User: What is the target?

Expert: It is a Clp protease N-terminal domain-containing protein from Rhodococcus, and the sequence may cover just one domain.

User: I have its sequence and that of a 63-residue minibinder.

Target: MQRPHPMGATVFERFTDQARRTVVLASETARAHHHDYLGTEHILLGLIREDDGAAARALESFDVSEAVIDSRLTTGYGEPARSGHIPFNRHARRILEQSLREPSLLGHERIGTEQILLALVDDRESTGARLLGEVLPVDFDQLRQHILREGTSKGYPQSWGWSRHTSPTSG

Starting binder: MPKLTRRRMKAYSEFLFFELENPSKTDNISPEDFEALIEIMEELVDQGASDEELEAEMERFFA

Co-folded model of the target and the binder:
């Protein structure tokens, strides 16, 4: 009675805990906005809200804040928040699948939040990429180079070197 | 920073990544079934269930 792996974890098993939390935070962001889909704009906010992640640190260094991105999302009017599951749309699925390929190009074994961010900026027509492009003070190539210079998802430390403050709060 | 416990975060991530692998299986889950499944998964996490045990429960639920 041996099972090789959980089916849902097999393809995405290499995601770090931070990367997996990003997706949960994205789903809760969509719920907070009363959206009935999980899109790349929600993943972008999830990346920012996972503030221990490399993606959040990179975005913070370019002054991209949660408030600025969140204010650009509409809230579904007249509908209560969805109480059940909120499915991924096509663009969100695409960037999560694409992030699996970024470590291969970099030789890394783990998929961290920075790989998700790199995949997001590559999907330039998605809502998340468009919102990020409206507020980012550099182009996406410069953001990519910053992320690649900062380190590797393979064993990157939790803190870069300006550790903003790690005041823990119970969640 | 939603009010997600560690166990709910783990359970919910297992569901979301199951959906990524199996998009048609989760399309019509009712809110009641979704919450029941997440509660079952949370309890398994608290009891120290392995990833294999969590996946087996997901498979059983959607069988």
């Amino acid at each position: 009675m041996q099972r090789p792996h959980p089916m849902g974890a097999t393809v995405f098993e290499r995601f770090t805990d931070q990367a997996r939390r990003t997706v949960v935070l994205a789903s809760e962001t969509a719920r907070a906005h009363h959206h009935d889909y999980l899109g790349t704009e929600h993943i972008l906010l999830g990346l920012i809200r996972e503030d221990d992640g490399a993606a959040a640190r990179a975005l913070e260094s370019f002054d991209v804040s949660e408030a600025v991105i969140d204010s650009r999302l509409t809230t579904g009017y007249g509908e209560p928040a969805r109480s059940g599951h909120i499915p991924f749309n096509r663009h969100a699925r695409r960037i999560l699948e694409q992030s699996l390929r970024e470590p291969s190009l970099l030789g890394h074994e783990r998929i961290g939040t920075e790989q998700i961010l790199l995949a997001l900026v590559d999907d330039r027509e998605s809502t998340g990429a468009r919102l990020l492009g409206e507020v980012l003070p550099v182009d996406f190539d410069q953001l990519r180079q910053h992320i690649l210079r900062e380190g590797t998802s393979k064993g990157y430390p939790q803190s870069w070197g300006w550790s903003r403050h790690t005041s823990p709060t119970s969640g | 920073m939603p009010k997600l416990t560690r166990r709910r975060m783990k359970a919910y991530s297992e569901f979301l990544f199951f959906e990524l692998e199996n998009p048609s299986k989760t399309d019509n889950i009712s809110p009641e079934d979704f919450e029941a499944l997440i509660e079952i998964m949370e309890e398994l996490v608290d009891q120290g269930a392995s990833d294999e045990e969590l996946e087996a429960e997901m498979e059983r639920f959607f069988a």

Where is the site?

Expert: It spans a helical surface of the target, including Phe12, Arg20, Val23, Val24, Arg93 and Leu96, and a loop running from Ser83 to Phe88. Nothing here is measured in a lab: all structures and effects on binding are computed predictions. Each candidate mutates the best binder so far, called the reference.

User: Binder Glu19 hydrogen-bonds to target His85 and the Phe88 backbone, Pro31 rests on target Ser83, and Lys25 and Val45 have no lasting contact. Could E19R+K25F+P31E+V45E boost binding?

Expert: No, predicted binding falls sharply. The model cannot place this binder reliably, so there are no new contacts to interpret and no single mutation to blame.

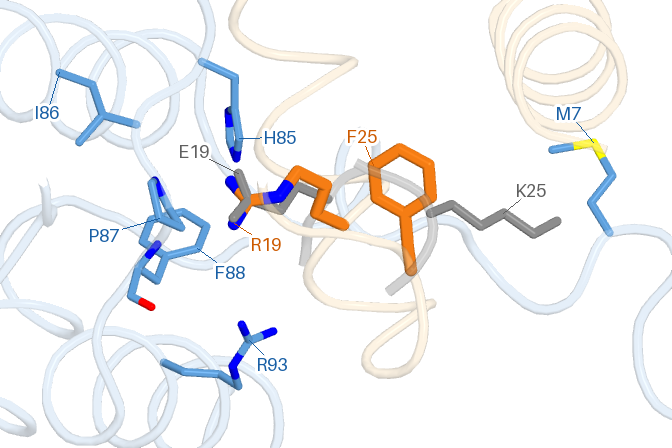
E19R and K25F near target His85, Phe88 and Arg93, with old side chains gray, new ones orange and target residues blue. The close-ups each come from a single predicted structure, whose polar contacts are dashed; the text follows the consensus of the predictions, so the two can differ.

User: Binder Phe34 lies against target Gly84 and His85, while Glu59 is off the interface. How would you classify the effect of F34Y+E59R on binding?

Expert: Increased, in the prediction, and this becomes the reference. Tyr34 keeps the same partners and Arg59 has none. Elsewhere, binder Glu14 and Asp51 reach target Phe12 and the Glu19 backbone bonds to target Arg93, while Leu20 leaves target Phe88. A small resettling may help, but neither mutation can be credited alone.

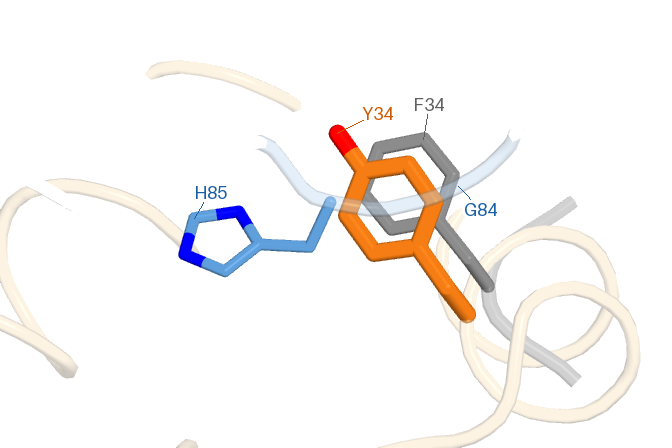
F34Y beside target Gly84 and His85.

User: Binder Asp51 touches target Phe12 and sits near the like charge of target Glu13; Phe62 has no regular partner. Which way does D51A+F62L move binding?

Expert: Downward: predicted binding deteriorates. Ala51 touches target Glu13 instead of Phe12, and Leu62 stays off the interface. Losing the Phe12 contact may outweigh any relief of repulsion, or Phe62 may support the binder's fold.

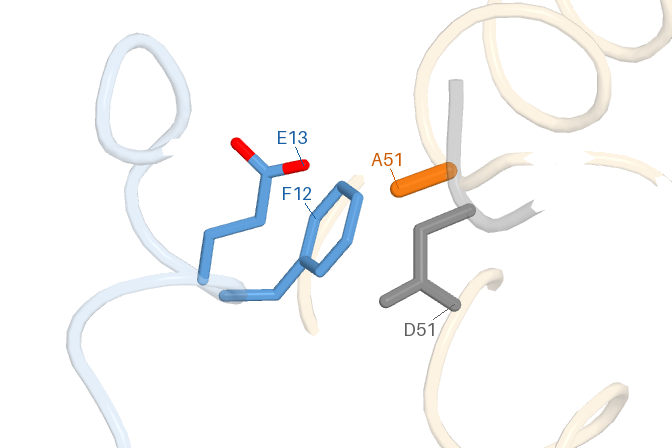
D51A with target Phe12 and Glu13.

User: Binder Phe17 nestles among target Phe12, Phe15, Arg20 and Val23. Leu4 meets target Glu28, Glu55 grazes target Thr10 and Phe12, and Glu52 has no partner. Would L4E+F17W+E52Y+E55Q help or hurt?

Expert: Hurt, and badly, by prediction. Trp17 adds target Val11, Gln55 rests on target Phe12, and Glu4 and Tyr52 hold nothing. The binder shifts, and its Asp51 pairs with target Arg20. Tryptophan may be too large for the pocket, or target Glu28 may repel Glu4.

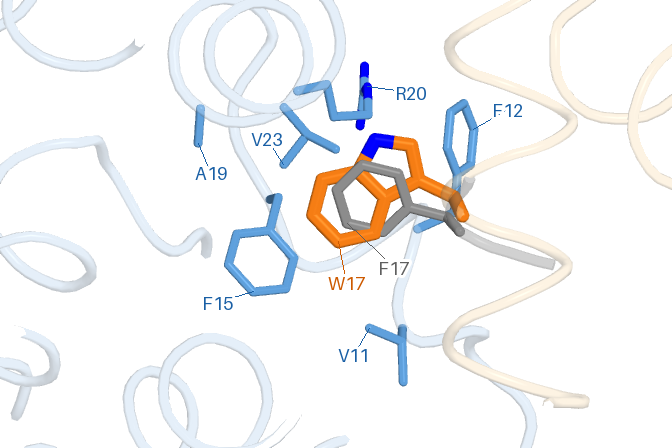
F17W among target Val11, Phe12, Phe15, Arg20 and Val23.

User: Binder Lys10 touches target Phe12, Tyr12 touches target Val24, Ser13 brushes both and target Arg20, and Arg6 is free. Could R6P+K10Y+Y12M+S13A strengthen binding?

Expert: Yes, a gain is predicted, and all four mutations enter the reference. The pose adjusts, with Tyr10 on target Phe12, Met12 on target Val24, Ala13 against target Phe12 and Arg20, and Pro6 free. Alanine favors helices and lacks serine's hydroxyl, which may suit this largely nonpolar patch, though its share is unknown.

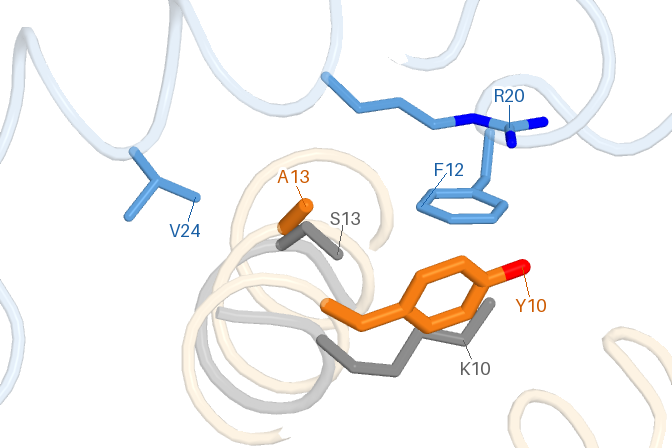
S13A and K10Y near target Phe12, Arg20 and Val24.

User: Binder Phe15 and Tyr34 lean on target His85, Leu20 on target Arg93 and Leu96, and Asp51 on target Phe12 and Glu13. Is binding increased, decreased or unchanged by F15Y+L20W+Y34P+D51N?

Expert: Greatly decreased, the model predicts. Yet Trp20 reaches more of the target, including Val11, Phe88, Glu97 and Leu100, while Tyr15 and Asn51 hydrogen-bond to target His85 and Glu13, respectively. Pro34 keeps its neighbors, but binder Glu19 loses its bonds to the target loop. Tryptophan may crowd the interface, or proline may strain its helix.

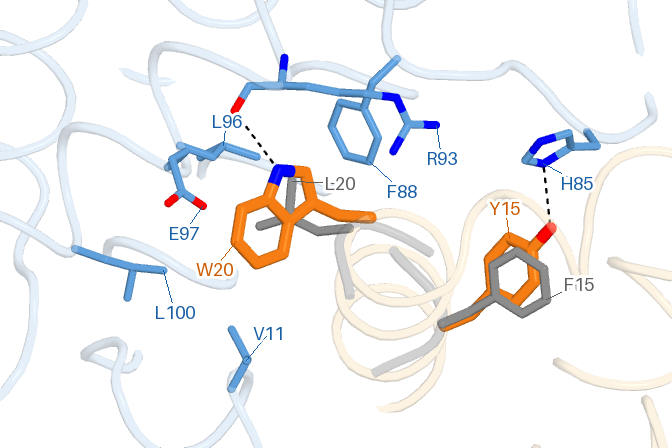
L20W and F15Y near target His85, Phe88, Arg93 and Leu96.

User: Binder Leu16 sits against target Val23, Val24 and Phe88, Ile29 and Tyr34 touch target His85, and Glu52 is unengaged. In which direction does L16P+I29L+Y34I+E52K take binding?

Expert: Steeply downward in the prediction, with no dependable pose. Pro16 is a plausible culprit, since proline lacks the backbone hydrogen a helix needs and here replaces a central hydrophobic contact. The other mutations could also contribute.

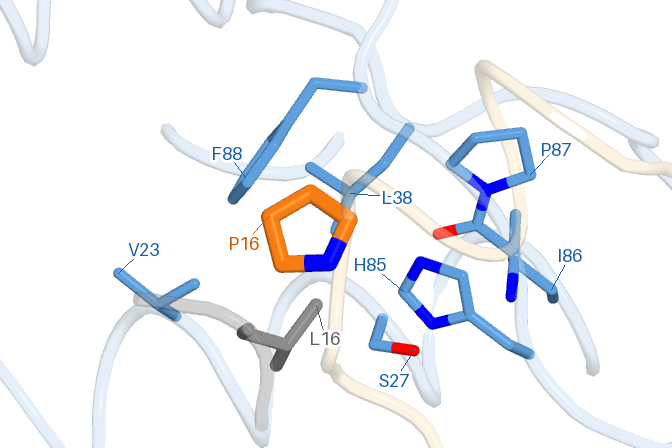
L16P overlaid on the reference pose, near target Val23, Leu38 and Phe88.

User: Binder Leu4 rests on target Glu28, and Pro31 on target Ser83. Would L4H+P31S help or hurt the interaction?

Expert: Neither, really: predicted binding holds, and the reference stays. Both contacts survive, and Ser31 adds a hydrogen bond to target Ser83. Such a bond at the rim may simply replace one to water.

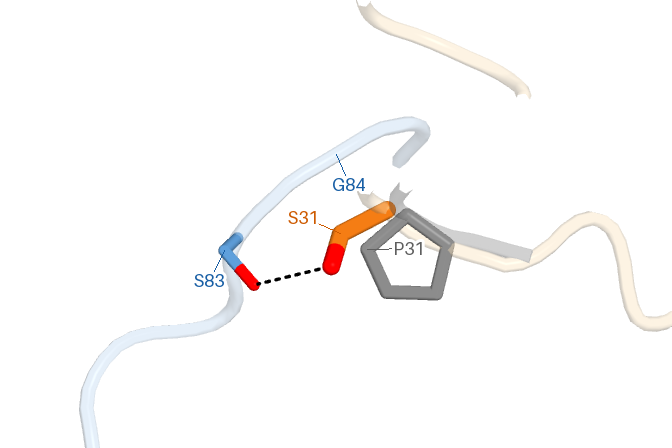
P31S beside target Ser83 and Gly84.

User: Besides that Leu4 contact, binder Tyr10 lies on target Phe12. Could L4P+Y10R improve binding?

Expert: No, it is expected to stay level, so neither mutation is kept. Pro4 still meets target Glu28, while Arg10 lets go of target Phe12. The binder's tip newly reaches target Leu25 and Arg49. Either that compensates, or the Tyr10 contact matters little.

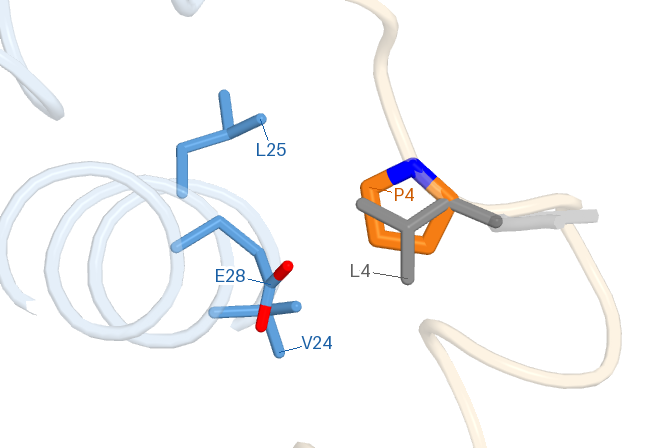
L4P near target Val24, Leu25 and Glu28.

User: Binder Leu4 touches target Glu28, and Ile29 touches target His85. How would you classify L4Q+I29A?

Expert: Unchanged in predicted binding, leaving the reference in place. Gln4 only skims target Arg21, which binder Lys3 now contacts despite their like charges, and Ala29 loses target His85. Neither original side chain appears essential.

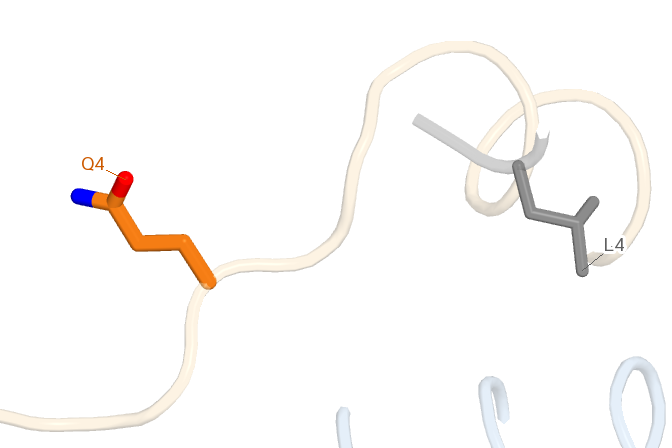
L4Q with the old binder overlaid on the new pose, and no target residue near enough to draw.

User: Binder Glu14 touches target Phe12, Phe15 target His85, Leu20 target Arg93 and Leu96, and Pro31 target Ser83. Which way does binding go with E14R+F15K+L20A+P31Y?

Expert: Far downward, as modelled, and no trustworthy pose emerges. Stripping hydrophobic surface from positions 15 and 20 while adding positive charge near an arginine-rich site could explain it, but the causes cannot be separated.

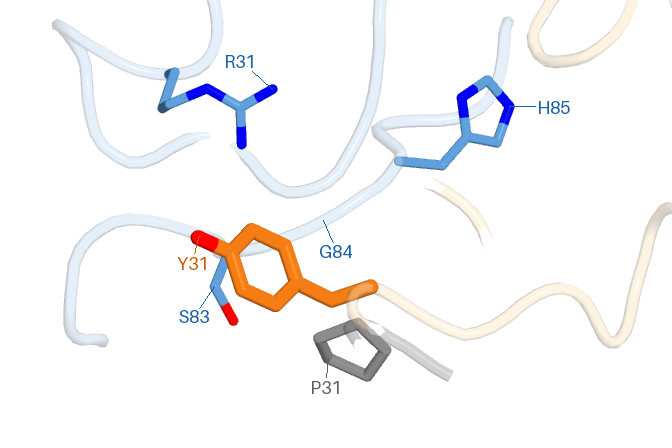
P31Y overlaid on the reference pose, near target Arg31, Ser83, Gly84 and His85.

User: Binder Glu14 and Glu21 lie against target Phe12 and Val11, respectively. Would E14D+E21D help or hurt?

Expert: Hurt: a large loss is predicted. Asp14 keeps its contact, Asp21 trades target Val11 for a salt bridge to target Arg3, and binder Glu19 loses one to target Arg93. Aspartate is shorter and less suited to helices than glutamate, so reach or helix stability may suffer.

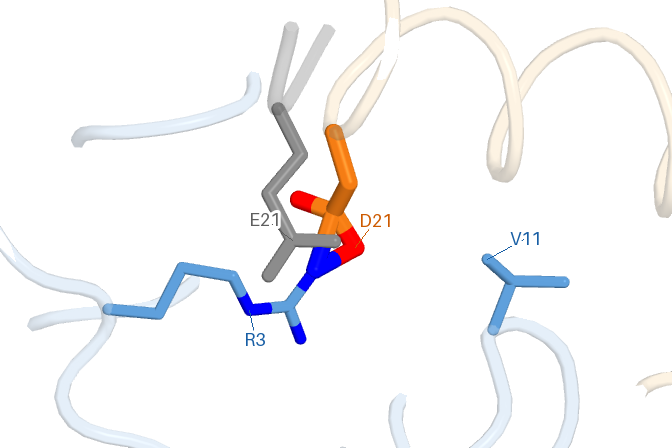
E21D with target Arg3 and Val11.

User: Binder Glu19 bonds to target His85, Arg93 and the Phe88 backbone, and Ile29 touches target His85. Could E19R+I29L boost binding?

Expert: No, the expected result is much weaker binding. The pose moves, Arg19 bonds to the backbone of target Ile86, and Leu29 only grazes target His85. Since position 29 tolerates alanine, suspicion falls on placing a long, positive side chain near target Arg93, although leucine is not cleared.

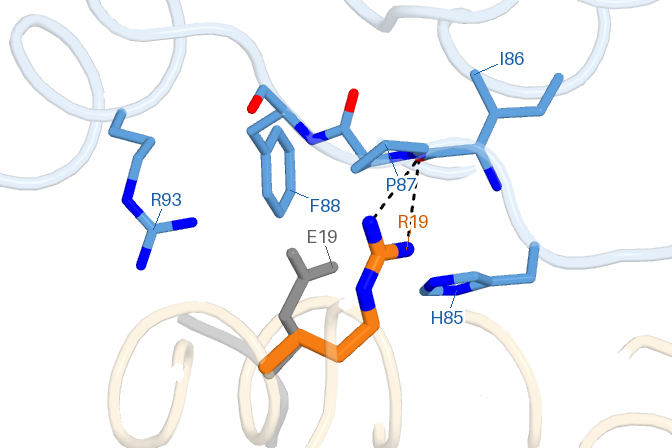
E19R among target His85, Ile86, Phe88 and Arg93.

User: Binder Pro23 brushes target Arg93, and Pro31 rests on target Ser83. What is your classification of P23I+P31F?

Expert: Decreased, according to the prediction. Ile23 sits more fully on target Arg93 and Phe31 extends to target Gly84, while binder Glu19 loses its salt bridge. The added packing does not explain a loss; perhaps the prolines help shape their short helices.

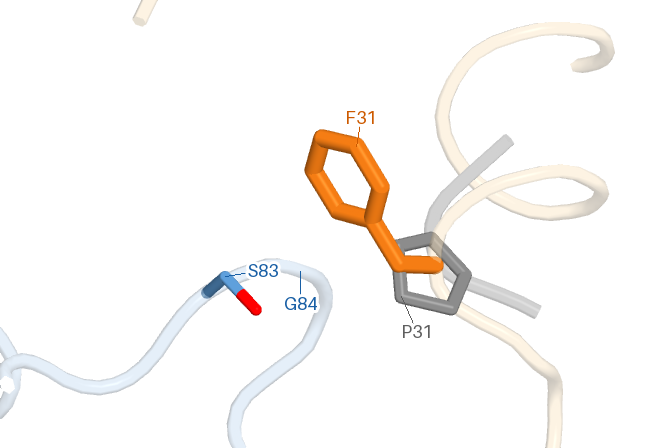
P31F beside target Ser83 and Gly84.

User: Binder Glu19 touches target Pro87 and bonds to target His85, Phe88 and Arg93, while Glu55 meets target Thr10. Which direction does binding take with E19A+E55D?

Expert: Upward: predicted binding improves, making this the reference. Ala19 just brushes target His85, Asp55 keeps target Thr10, and binder Asp27 gains target Pro87. Glutamate's bonds are evidently dispensable and may not repay the cost of shedding water. A small residue fitting better would also agree with the arginine results, though Asp55 may contribute.

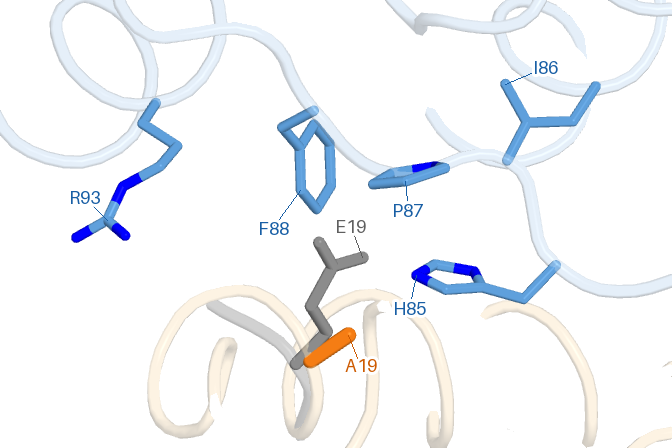
E19A near target His85, Pro87, Phe88 and Arg93.

User: Binder Ala13 sits against target Phe12 and Arg20, and Leu4 against target Glu28. Would L4I+A13V help or hurt?

Expert: Hurt considerably, the model suggests. Val13 keeps only target Arg20, and Ile4 makes glancing contacts. Binder Met9 and Glu21 lose target Leu25 and Val11, respectively, while Leu20 gains target Glu97. Position 4 tolerates several other residues, so branched valine in a tight spot is the likelier cause.

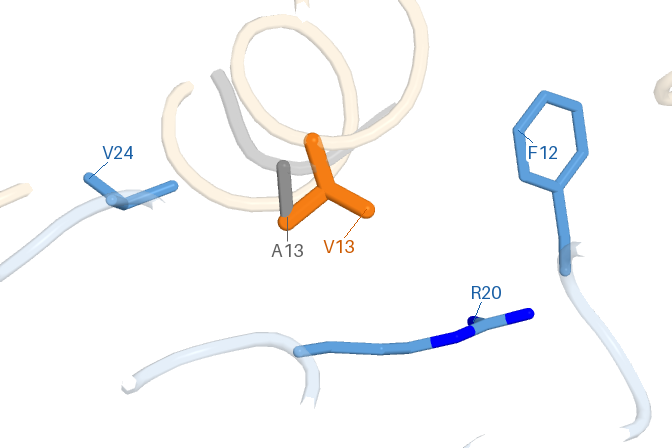
A13V with target Phe12, Arg20 and Val24.

User: Which design is best overall?

Expert: The one carrying R6P+K10Y+Y12M+S13A+E19A+F34Y+E55D+E59R, which has a confidently modelled interface and is predicted to bind far better than the start.

Final binder: MPKLTPRRMYAMAEFLFFALENPSKTDNISPEDYEALIEIMEELVDQGASDEELDAEMRRFFA

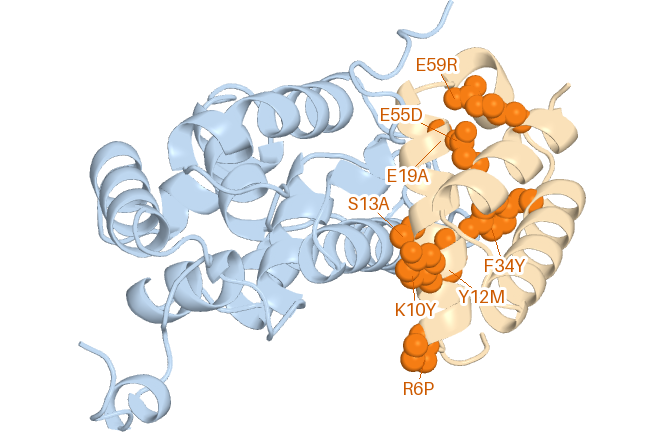
The final complex, with the target pale blue, the binder pale orange and side chains that differ from the start as orange spheres.

User: What does this target want from a binder?

Expert: The predictions favor a first helix with a hydrophobic face of moderate bulk. Binder Phe17 fills the pocket by target Phe12, Phe15, Arg20 and Val23, Leu16 covers target Val23, Val24 and Phe88, and Leu20 meets target Phe88, Arg93 and Leu96. Met9 and Met12 extend that face over target Val24, while aromatic Phe15 and Tyr34 lie against target His85.

On the binder, they also favor alanine at 13 and 19, glutamate at 14 and 21, and keeping Asp51 and Pro23. Positions 4, 10 and 29 look more forgiving, and 31 accepts proline or serine.

They argue against tryptophan at 17 or 20, arginine at 19, valine at 13, aromatics at 31 and proline at 16 or 34. These mutations all come in groups, so each warning is an inference. Overall, the predictions favor a close fit and intact helices over extra contacts.